# Fitting a minibinder to the helices of a heme oxygenase

The surface we are covering is largely helical, with histidines, arginines and a lysine set beside a hydrophobic patch of leucine and tryptophan. It belongs to a biliverdin-producing heme oxygenase from Rhodospirillaceae, and our binder is a helical protein of 63 residues. Every structure and change in binding here is a computer prediction, not an experimental observation.

Target: MATVPLSELHARLRLATKALHHLLDHHPVVAPLVRDDLTLEHYGDALAALHGIYAPLEAGIDDFLKTTPGLFDYHPRRKLPALQDDLARLGRRPGSRQLDYSAPTTIPELVSVLYTVEGTTLGGQHILRCLRQRAFDNLPMRFFNGYGEQTAARWSEFLAFADRVCPPADHRLAEEAAVALFQGVKTYLDG

Starting binder: MTVEEILKELSDELFNKFMRILRDADVGDDFEDIYEKFMEEIGDEFPGFTREDYRKLYDLFAI

In silico complex, binder last:
Amino acid sequence: MATVPLSELHARLRLATKALHHLLDHHPVVAPLVRDDLTLEHYGDALAALHGIYAPLEAGIDDFLKTTPGLFDYHPRRKLPALQDDLARLGRRPGSRQLDYSAPTTIPELVSVLYTVEGTTLGGQHILRCLRQRAFDNLPMRFFNGYGEQTAARWSEFLAFADRVCPPADHRLAEEAAVALFQGVKTYLDG
Amino acid sequence: MTVEEILKELSDELFNKFMRILRDADVGDDFEDIYEKFMEEIGDEFPGFTREDYRKLYDLFAI
Repeated sequence: MATVPLSELHARLRLATKALHHLLDHHPVVAPLVRDDLTLEHYGDALAALHGIYAPLEAGIDDFLKTTPGLFDYHPRRKLPALQDDLARLGRRPGSRQLDYSAPTTIPELVSVLYTVEGTTLGGQHILRCLRQRAFDNLPMRFFNGYGEQTAARWSEFLAFADRVCPPADHRLAEEAAVALFQGVKTYLDG
Repeated sequence: MTVEEILKELSDELFNKFMRILRDADVGDDFEDIYEKFMEEIGDEFPGFTREDYRKLYDLFAI
């Protein structure tokens, strides 16, 4: 499956979120996932935090798509069940705290939420391989396994969708929404 | 090579080096800065890996 060339929308979203993405990758909740000194306690804390992010994000996607049937098939992309399964296998519960964000009410806002949740699957492949190199016994990794070999295809399909529904006139709105969402995630992770 | 072929040929160790360098790049680094860092790190570990191959991975993963 071939990748979609970098579109103007993708380039704008990437540039607009670059600084915050760097801060999130190095955040104390996330950074240990790619390091040799990761503990099971920290792994579980990271999954619990991710559950608190993905639960409201996927609820917002679901609510938007109810009003626009046939727009985008998010069902095969759902990630919260994998987080729930991984936490249960660790003997952990999701925390009660959830990300506070403005759920999407327009197409550019939907594109921005999808950019966030789908973009993490690419970094998730790195985390997955780092986790595999660790000597944990039967570590639950369903969330980070993500789409496996379909990762590039799923990303390309999303980008093609985003280009179809988000014309240049809406690029600024998608950028602003993505930056606000990344900032919200950082604030949430800060505690 | 296609991105799929590159990903199949890339060892987990080399893939992790690629991703770590992207992840740790300074915000002001561009494609050339990051590409040079990667090639310096791997030296001769992947004969036949081209700049075009790197571009394909970069375009996919540099989000």

At the outset, the binder's second helix lays Asp12, Phe15, Asn16 and Met19 along the target's His126 and Arg129. Its C-terminal end brings Leu60, Phe61 and Ile63 to the target's Leu122. Each variant is compared with the parent sequence, meaning the best design so far, and every replacement is in the binder.

## 1. Leu60Trp + Ala62Gln + Ile63Asp

This variant is predicted to destabilize the complex severely, and it has no reliable bound structure. In the parent, Leu60 and Ile63 both rest against the target's Leu122 and Trp155, while the backbone of Ala62 hydrogen-bonds to target Arg14. Tryptophan may crowd that patch, and aspartate would put a charge against it, but we cannot separate their effects.

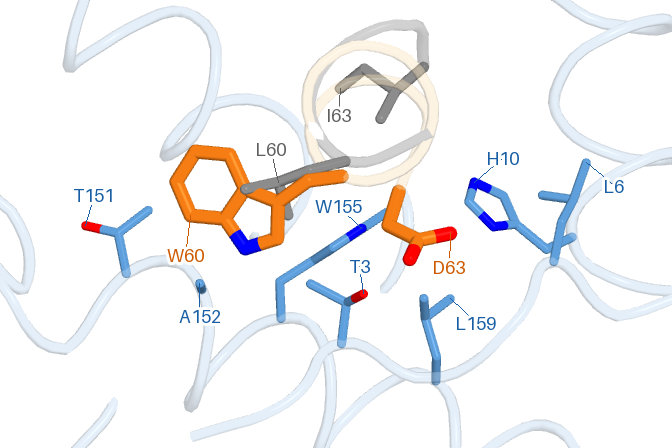
Ile63Asp and Leu60Trp, laid onto the parent's pose near target His10, Ala152 and Trp155, with old side chains gray, new ones orange and target residues blue. Only one of the repeated predictions is pictured each time, with dashes for its possible hydrogen bonds; a bond that most other predictions lack is treated as absent in the text.

## 2. Asn16Trp + Asp29Pro

The pair is predicted to be highly damaging, leaving the binder's placement uncertain. The parent's Asn16 lies against target His126 and hydrogen-bonds to Gln133, a role that a bulky indole may fill poorly. The backbone of binder Asp29 bonds to target Lys18, and proline could reshape that loop.

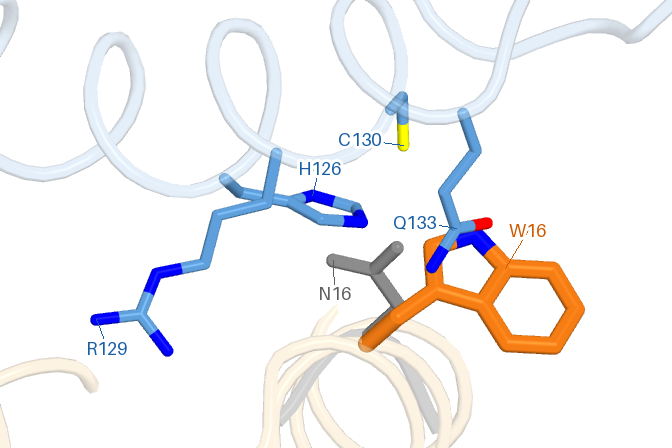
Asn16Trp beside target His126, Arg129, Cys130 and Gln133.

## 3. Asn16Tyr + Ala62Asp

We expect a much weaker binder here, again without a dependable pose. Tyrosine can hydrogen-bond, but its hydroxyl reaches much farther than the amide that meets target Gln133. Ala62Asp adds a charge near target Arg14, and this variant alone cannot tell us which replacement matters.

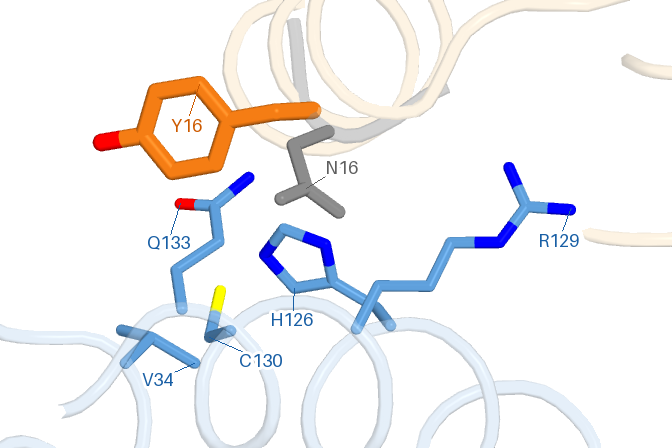
Asn16Tyr with target His126, Arg129 and Gln133.

## 4. Asp12Leu + Asn16Thr + Ala62Glu

A large destabilization is predicted, and no convincing complex emerges. Leucine cannot keep the salt bridge from binder Asp12 to target Arg129, and threonine may be too short to reach Gln133. Two polar links on the same helix are thus at risk, while position 62 changes too.

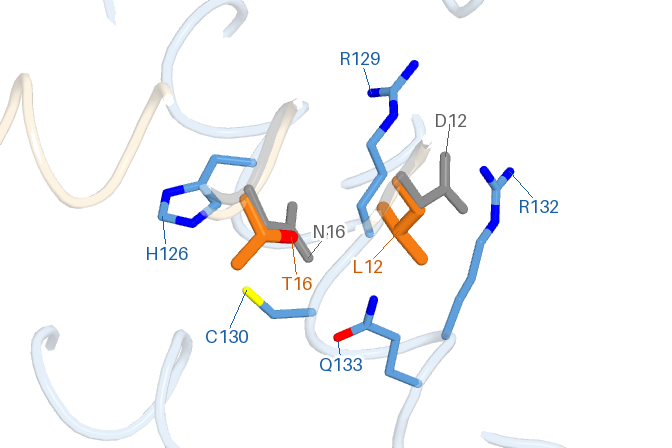
Asn16Thr and Asp12Leu, laid onto the parent's pose by target Arg129, Arg132 and Gln133.

## 5. Asp12Arg + Leu60Glu + Ile63Val

These replacements are predicted to be severely damaging, with no trustworthy pose to inspect. Binder Arg12 would face target Arg129, turning attraction into likely repulsion. Glu60 would bring charge to the hydrophobic patch, and Val63 offers that patch less surface than isoleucine does.

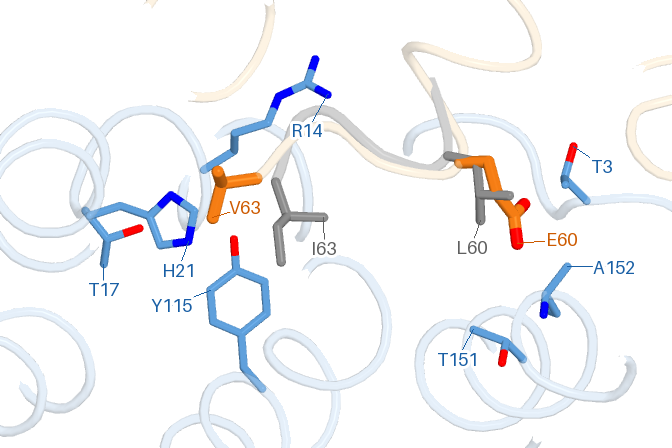
Ile63Val and Leu60Glu, laid onto the parent's pose near target Arg14, Tyr115 and Ala152.

## 6. Asn16Tyr + Leu60Phe + Ala62Gly

This combination is expected to be a far weaker binder, and its docking is unresolved. Phenylalanine keeps position 60 hydrophobic, while glycine may loosen the backbone that meets target Arg14. Notice that every variant replacing binder Asn16 has lost its pose. That casts suspicion on losing the asparagine, although it never changes alone.

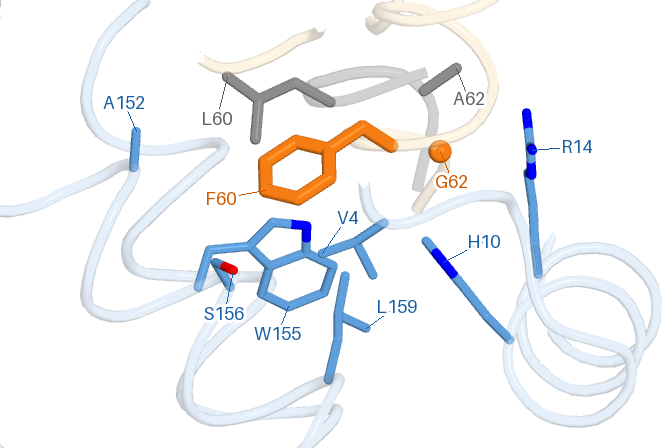
Leu60Phe and Ala62Gly near target Arg14, Ala152 and Trp155.

## 7. Glu4Pro + Asp24Glu + Tyr58Phe

This variant is predicted to destabilize the complex. The parent's Asp24 hydrogen-bonds to target His26, whereas the longer glutamate only grazes it, suggesting that reach matters as well as charge. Binder positions 4 and 58 remain marginal contacts. Farther away, binder Ile63 gains target His21 but loses Trp155.

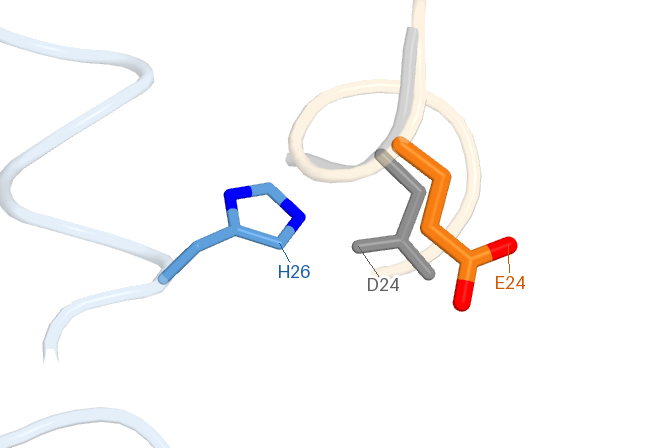
Asp24Glu next to target His26.

## 8. Arg23Lys + Ala62Asp + Ile63Tyr

Together, these are predicted to stabilize the complex, and the variant becomes the parent sequence.

Like the isoleucine before it, Tyr63 touches the target's Gly119, Leu122 and Trp155 and bonds through its backbone to Tyr115. It adds contact with His21 and Gly123, plus hydrogen bonds to His21 and the backbones of both glycines. Glycines leave a helix backbone exposed, which plausibly suits a flat ring tipped with a hydroxyl.

Binder Asp62 keeps the backbone bond to target Arg14 and adds a salt bridge to it. Lys23 gives up arginine's contact with target Val34 and its bond to the Asp25 backbone, but hydrogen-bonds to His126. Elsewhere, binder Asn16 gains target Arg129 and Cys130, while binder Val27 loses Lys18.

The credit belongs to the three replacements jointly. Still, Ala62Asp also appears in variant 3, so Asn16Tyr looks the likelier problem there.

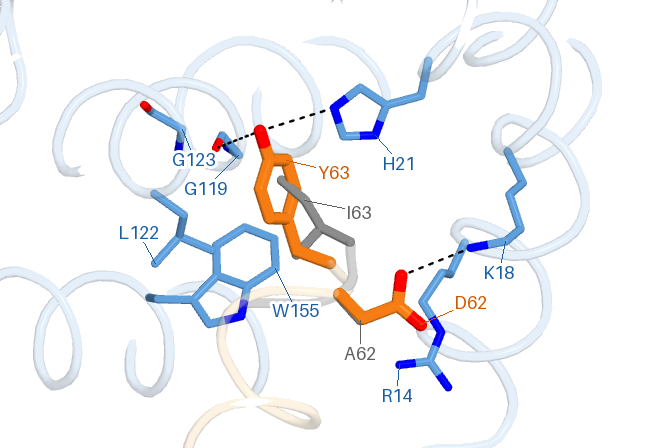
Ile63Tyr and Ala62Asp among target Arg14, His21, Gly119, Leu122, Gly123 and Trp155.

## 9. Leu14Glu + Asp26Pro + Leu60Phe

We expect a stronger binder, so all three replacements go forward. Phe60 meets the same target residues as leucine, namely Leu122, Ala152 and Trp155, and may fill the space better. Binder positions 14 and 26 have no lasting target contact before or after, so any contribution is probably indirect.

The binder's Glu4 now reaches target Ala152, its Leu7 backbone bonds to Arg129, and its Val27 regains Lys18, though its Phe15 loses Gln125. Phe60 evidently can fit, which points to its companions or the earlier parent as the trouble in variant 6.

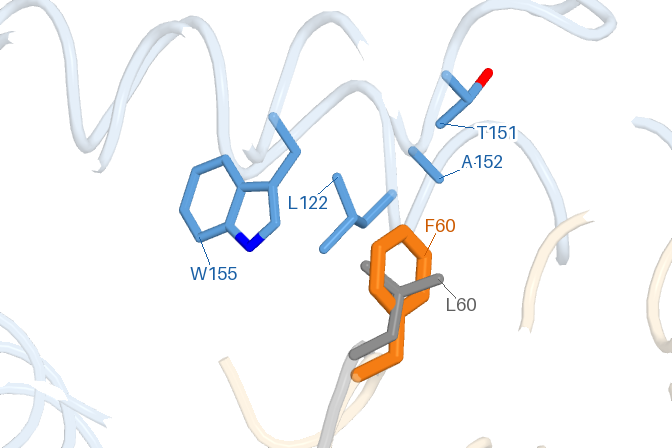
Leu60Phe with target Leu122, Ala152 and Trp155.

## 10. Leu7Ile + Met19Arg

The prediction is a sharp destabilization. Binder Ile7 retains the backbone bond to target Arg129, and Arg19 still touches His126, as methionine does. However, binder Lys23 loses His126 and Asp12 loses a salt bridge to target Arg132, even as Phe15 regains Gln125. A second positive charge beside Lys23 may disturb this region, though Leu7Ile could contribute.

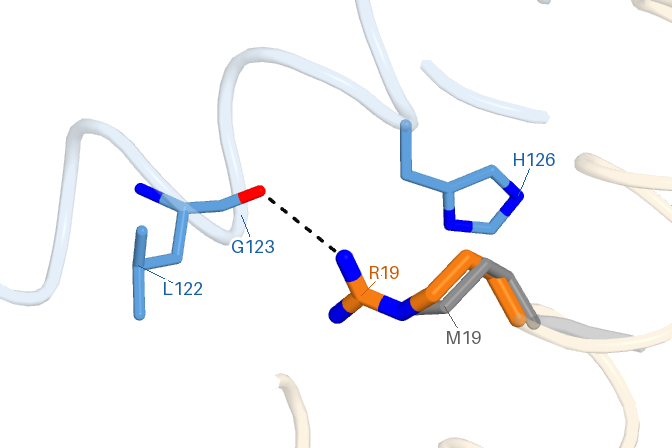
Met19Arg near target Leu122, Gly123 and His126.

## 11. Phe15Thr + Lys23Ser + Phe60Val

This set is predicted to be very damaging, and no pose can be assigned with confidence. All three side chains shrink. In the parent, Phe15 covers target His126 and Arg129, Lys23 spans Asp25 and His126, and Phe60 occupies the hydrophobic patch. The shorter residues probably leave gaps across the interface.

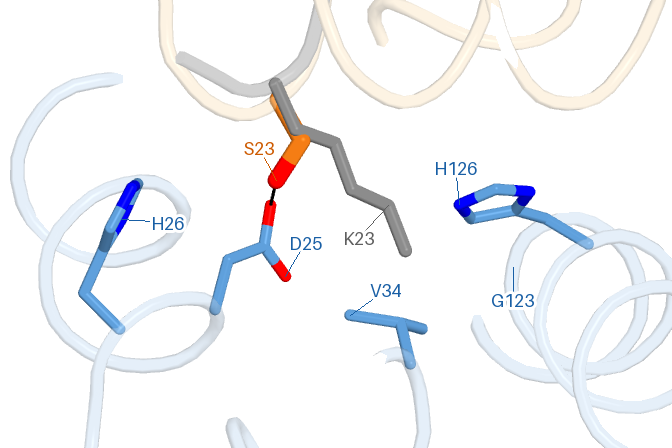
Lys23Ser near target Asp25, His26 and His126.

## 12. Lys8Arg + Ala25Val

The result is expected to be a weaker binder. Before and after, binder position 8 only brushes target Glu149, and position 25 only brushes His22. Binder Lys23 does lose a backbone bond to target His22, perhaps because branched valine alters the nearby loop, but the contacts explain little.

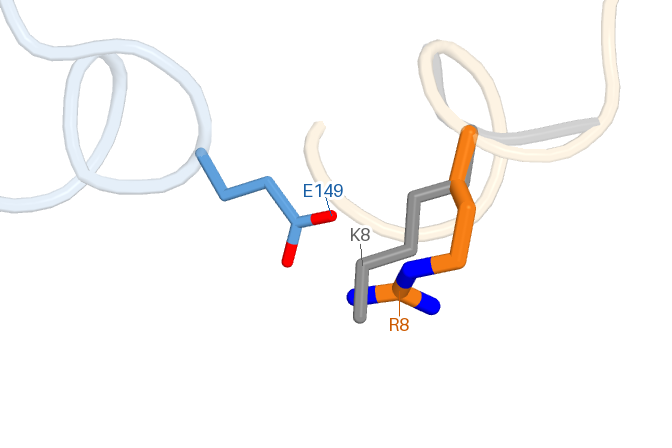
Lys8Arg beside target Glu149.

## 13. Leu7Phe + Ala25Val + Phe60Asn

These are predicted to destabilize the complex greatly. Binder Asn60 gives up phenylalanine's packing against target Leu122, Ala152 and Trp155, making a backbone bond to Trp155 instead. Phe7 trades the bond to target Arg129 for contact with Leu122, Gln125 and Thr151, while Val25 stays peripheral.

The binder's Phe15 and Met19 also gain Leu122, but its Asn16 loses the bond to target Gln133, and its Asp62 loses a backbone bond to Arg14 and a salt bridge to Lys18. The binder seems to shift, and its new contacts apparently do not compensate.

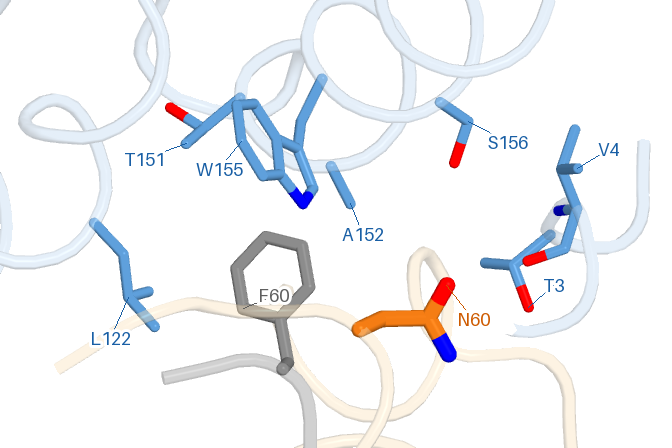
Phe60Asn near target Leu122, Ala152 and Trp155.

## 14. Phe15Tyr + Val27Phe + Phe61Met

This trio is predicted to be damaging. Binder Tyr15 keeps contact with target His126 and Arg129 and adds a hydrogen bond to His126. But Phe27 meets target Ala19 in place of Lys18 and His22, and Met61 meets His126 in place of Leu122. Binder Asp12 also loses its packing with Arg129 and its bridge to Arg132. Despite gains elsewhere, including a bridge from binder Lys23 to target Asp25, the displaced contacts seem to matter more.

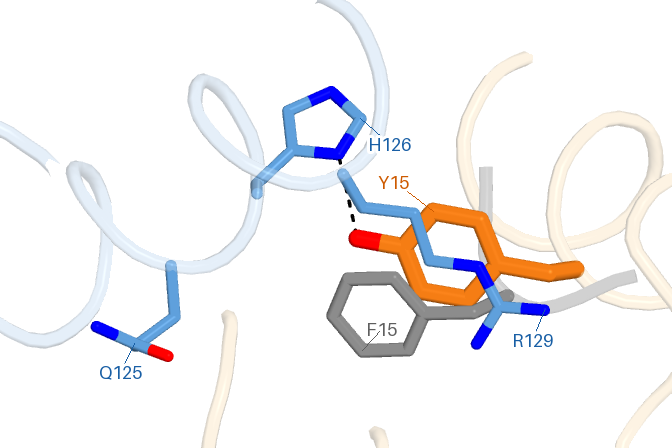
Phe15Tyr with target Gln125, His126 and Arg129.

## 15. Leu22Lys + Phe49Leu

The pair is predicted to be advantageous and joins the parent sequence. Neither position has a persistent target contact, before or after. In fact, binder Lys23 loses its backbone bond to target His22, and Tyr63 its bond to Gly119. The contacts do not explain the gain, which may arise within the binder's own fold. They also warn us against blaming the His22 bond alone for variant 12.

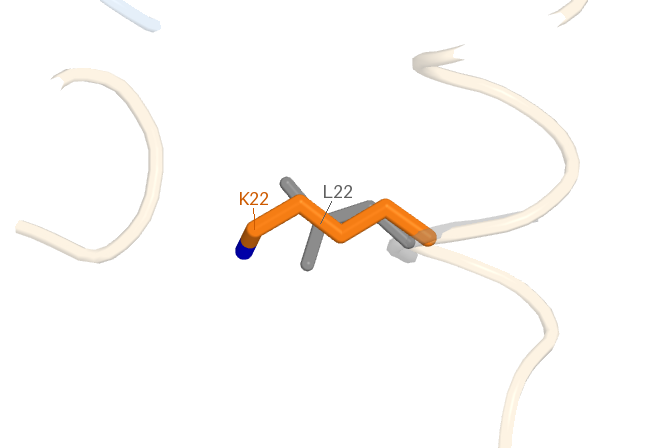
Leu22Lys, with no target residue close enough to draw.

## 16. Lys17Glu + Glu36Lys + Glu41Lys

These charge reversals are predicted to be tolerated, with essentially no change, so the parent sequence stays. The positions lie in the binder's second and third helices and engage the target in neither version, which probably explains the indifference.

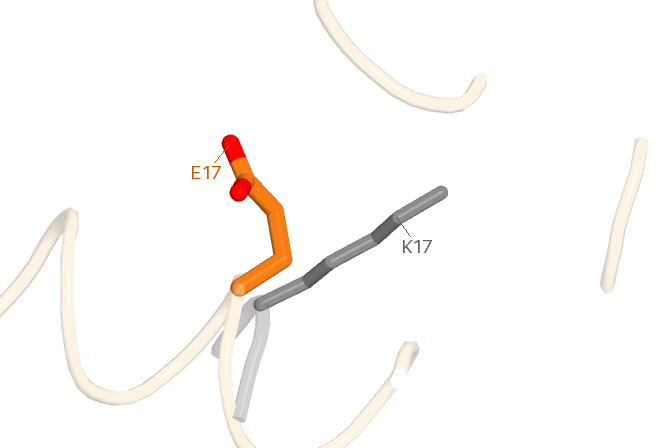
Lys17Glu, with no target residue near enough to show.

## What this target wants

The best design is variant 15: MTVEEILKELSDEEFNKFMRIKKDAPVGDDFEDIYEKFMEEIGDEFPGLTREDYRKLYDFFDY

It carries Leu14Glu + Leu22Lys + Arg23Lys + Asp26Pro + Phe49Leu + Leu60Phe + Ala62Asp + Ile63Tyr. It is expected to be a much stronger binder than the starting design, and its interface is modelled with confidence.

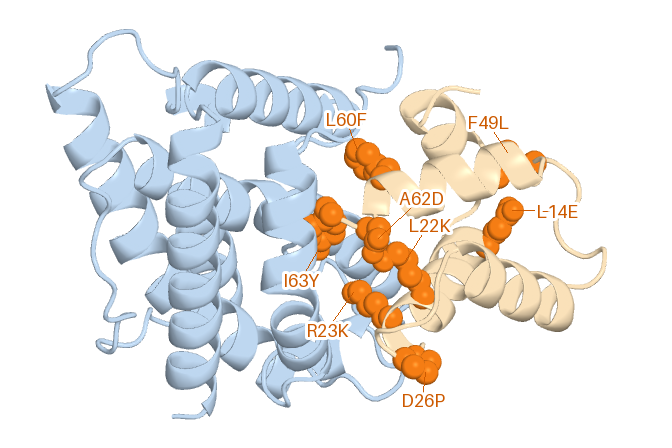
The whole final complex, with the target pale blue, the binder pale orange and the side chains that differ from the start as orange spheres.

Because replacements come in groups, our lessons about single positions are inferences. At the binder's C-terminal end, the predictions favor Phe60 and Phe61 against target Leu122, with Phe60 also reaching Trp155. They favor Asp62 beside target Arg14 and Lys18, and Tyr63 lying over Gly119 and Gly123 while bonding to His21.

Along the binder's second helix, they favor Asp12 for target Arg129 and Arg132, and the compact amide of Asn16 for Gln133. Phe15, Met19 and Lys23 gather around target His126. Short, acidic Asp24 suits target His26, and in the following loop Val27 fits against Lys18 and His22.

The predictions argue against replacing binder Asn16, giving up the acid at 12, putting arginine at 19, or making 60 small or polar. Charge appears freer to vary at binder positions 17, 36 and 41, away from the target.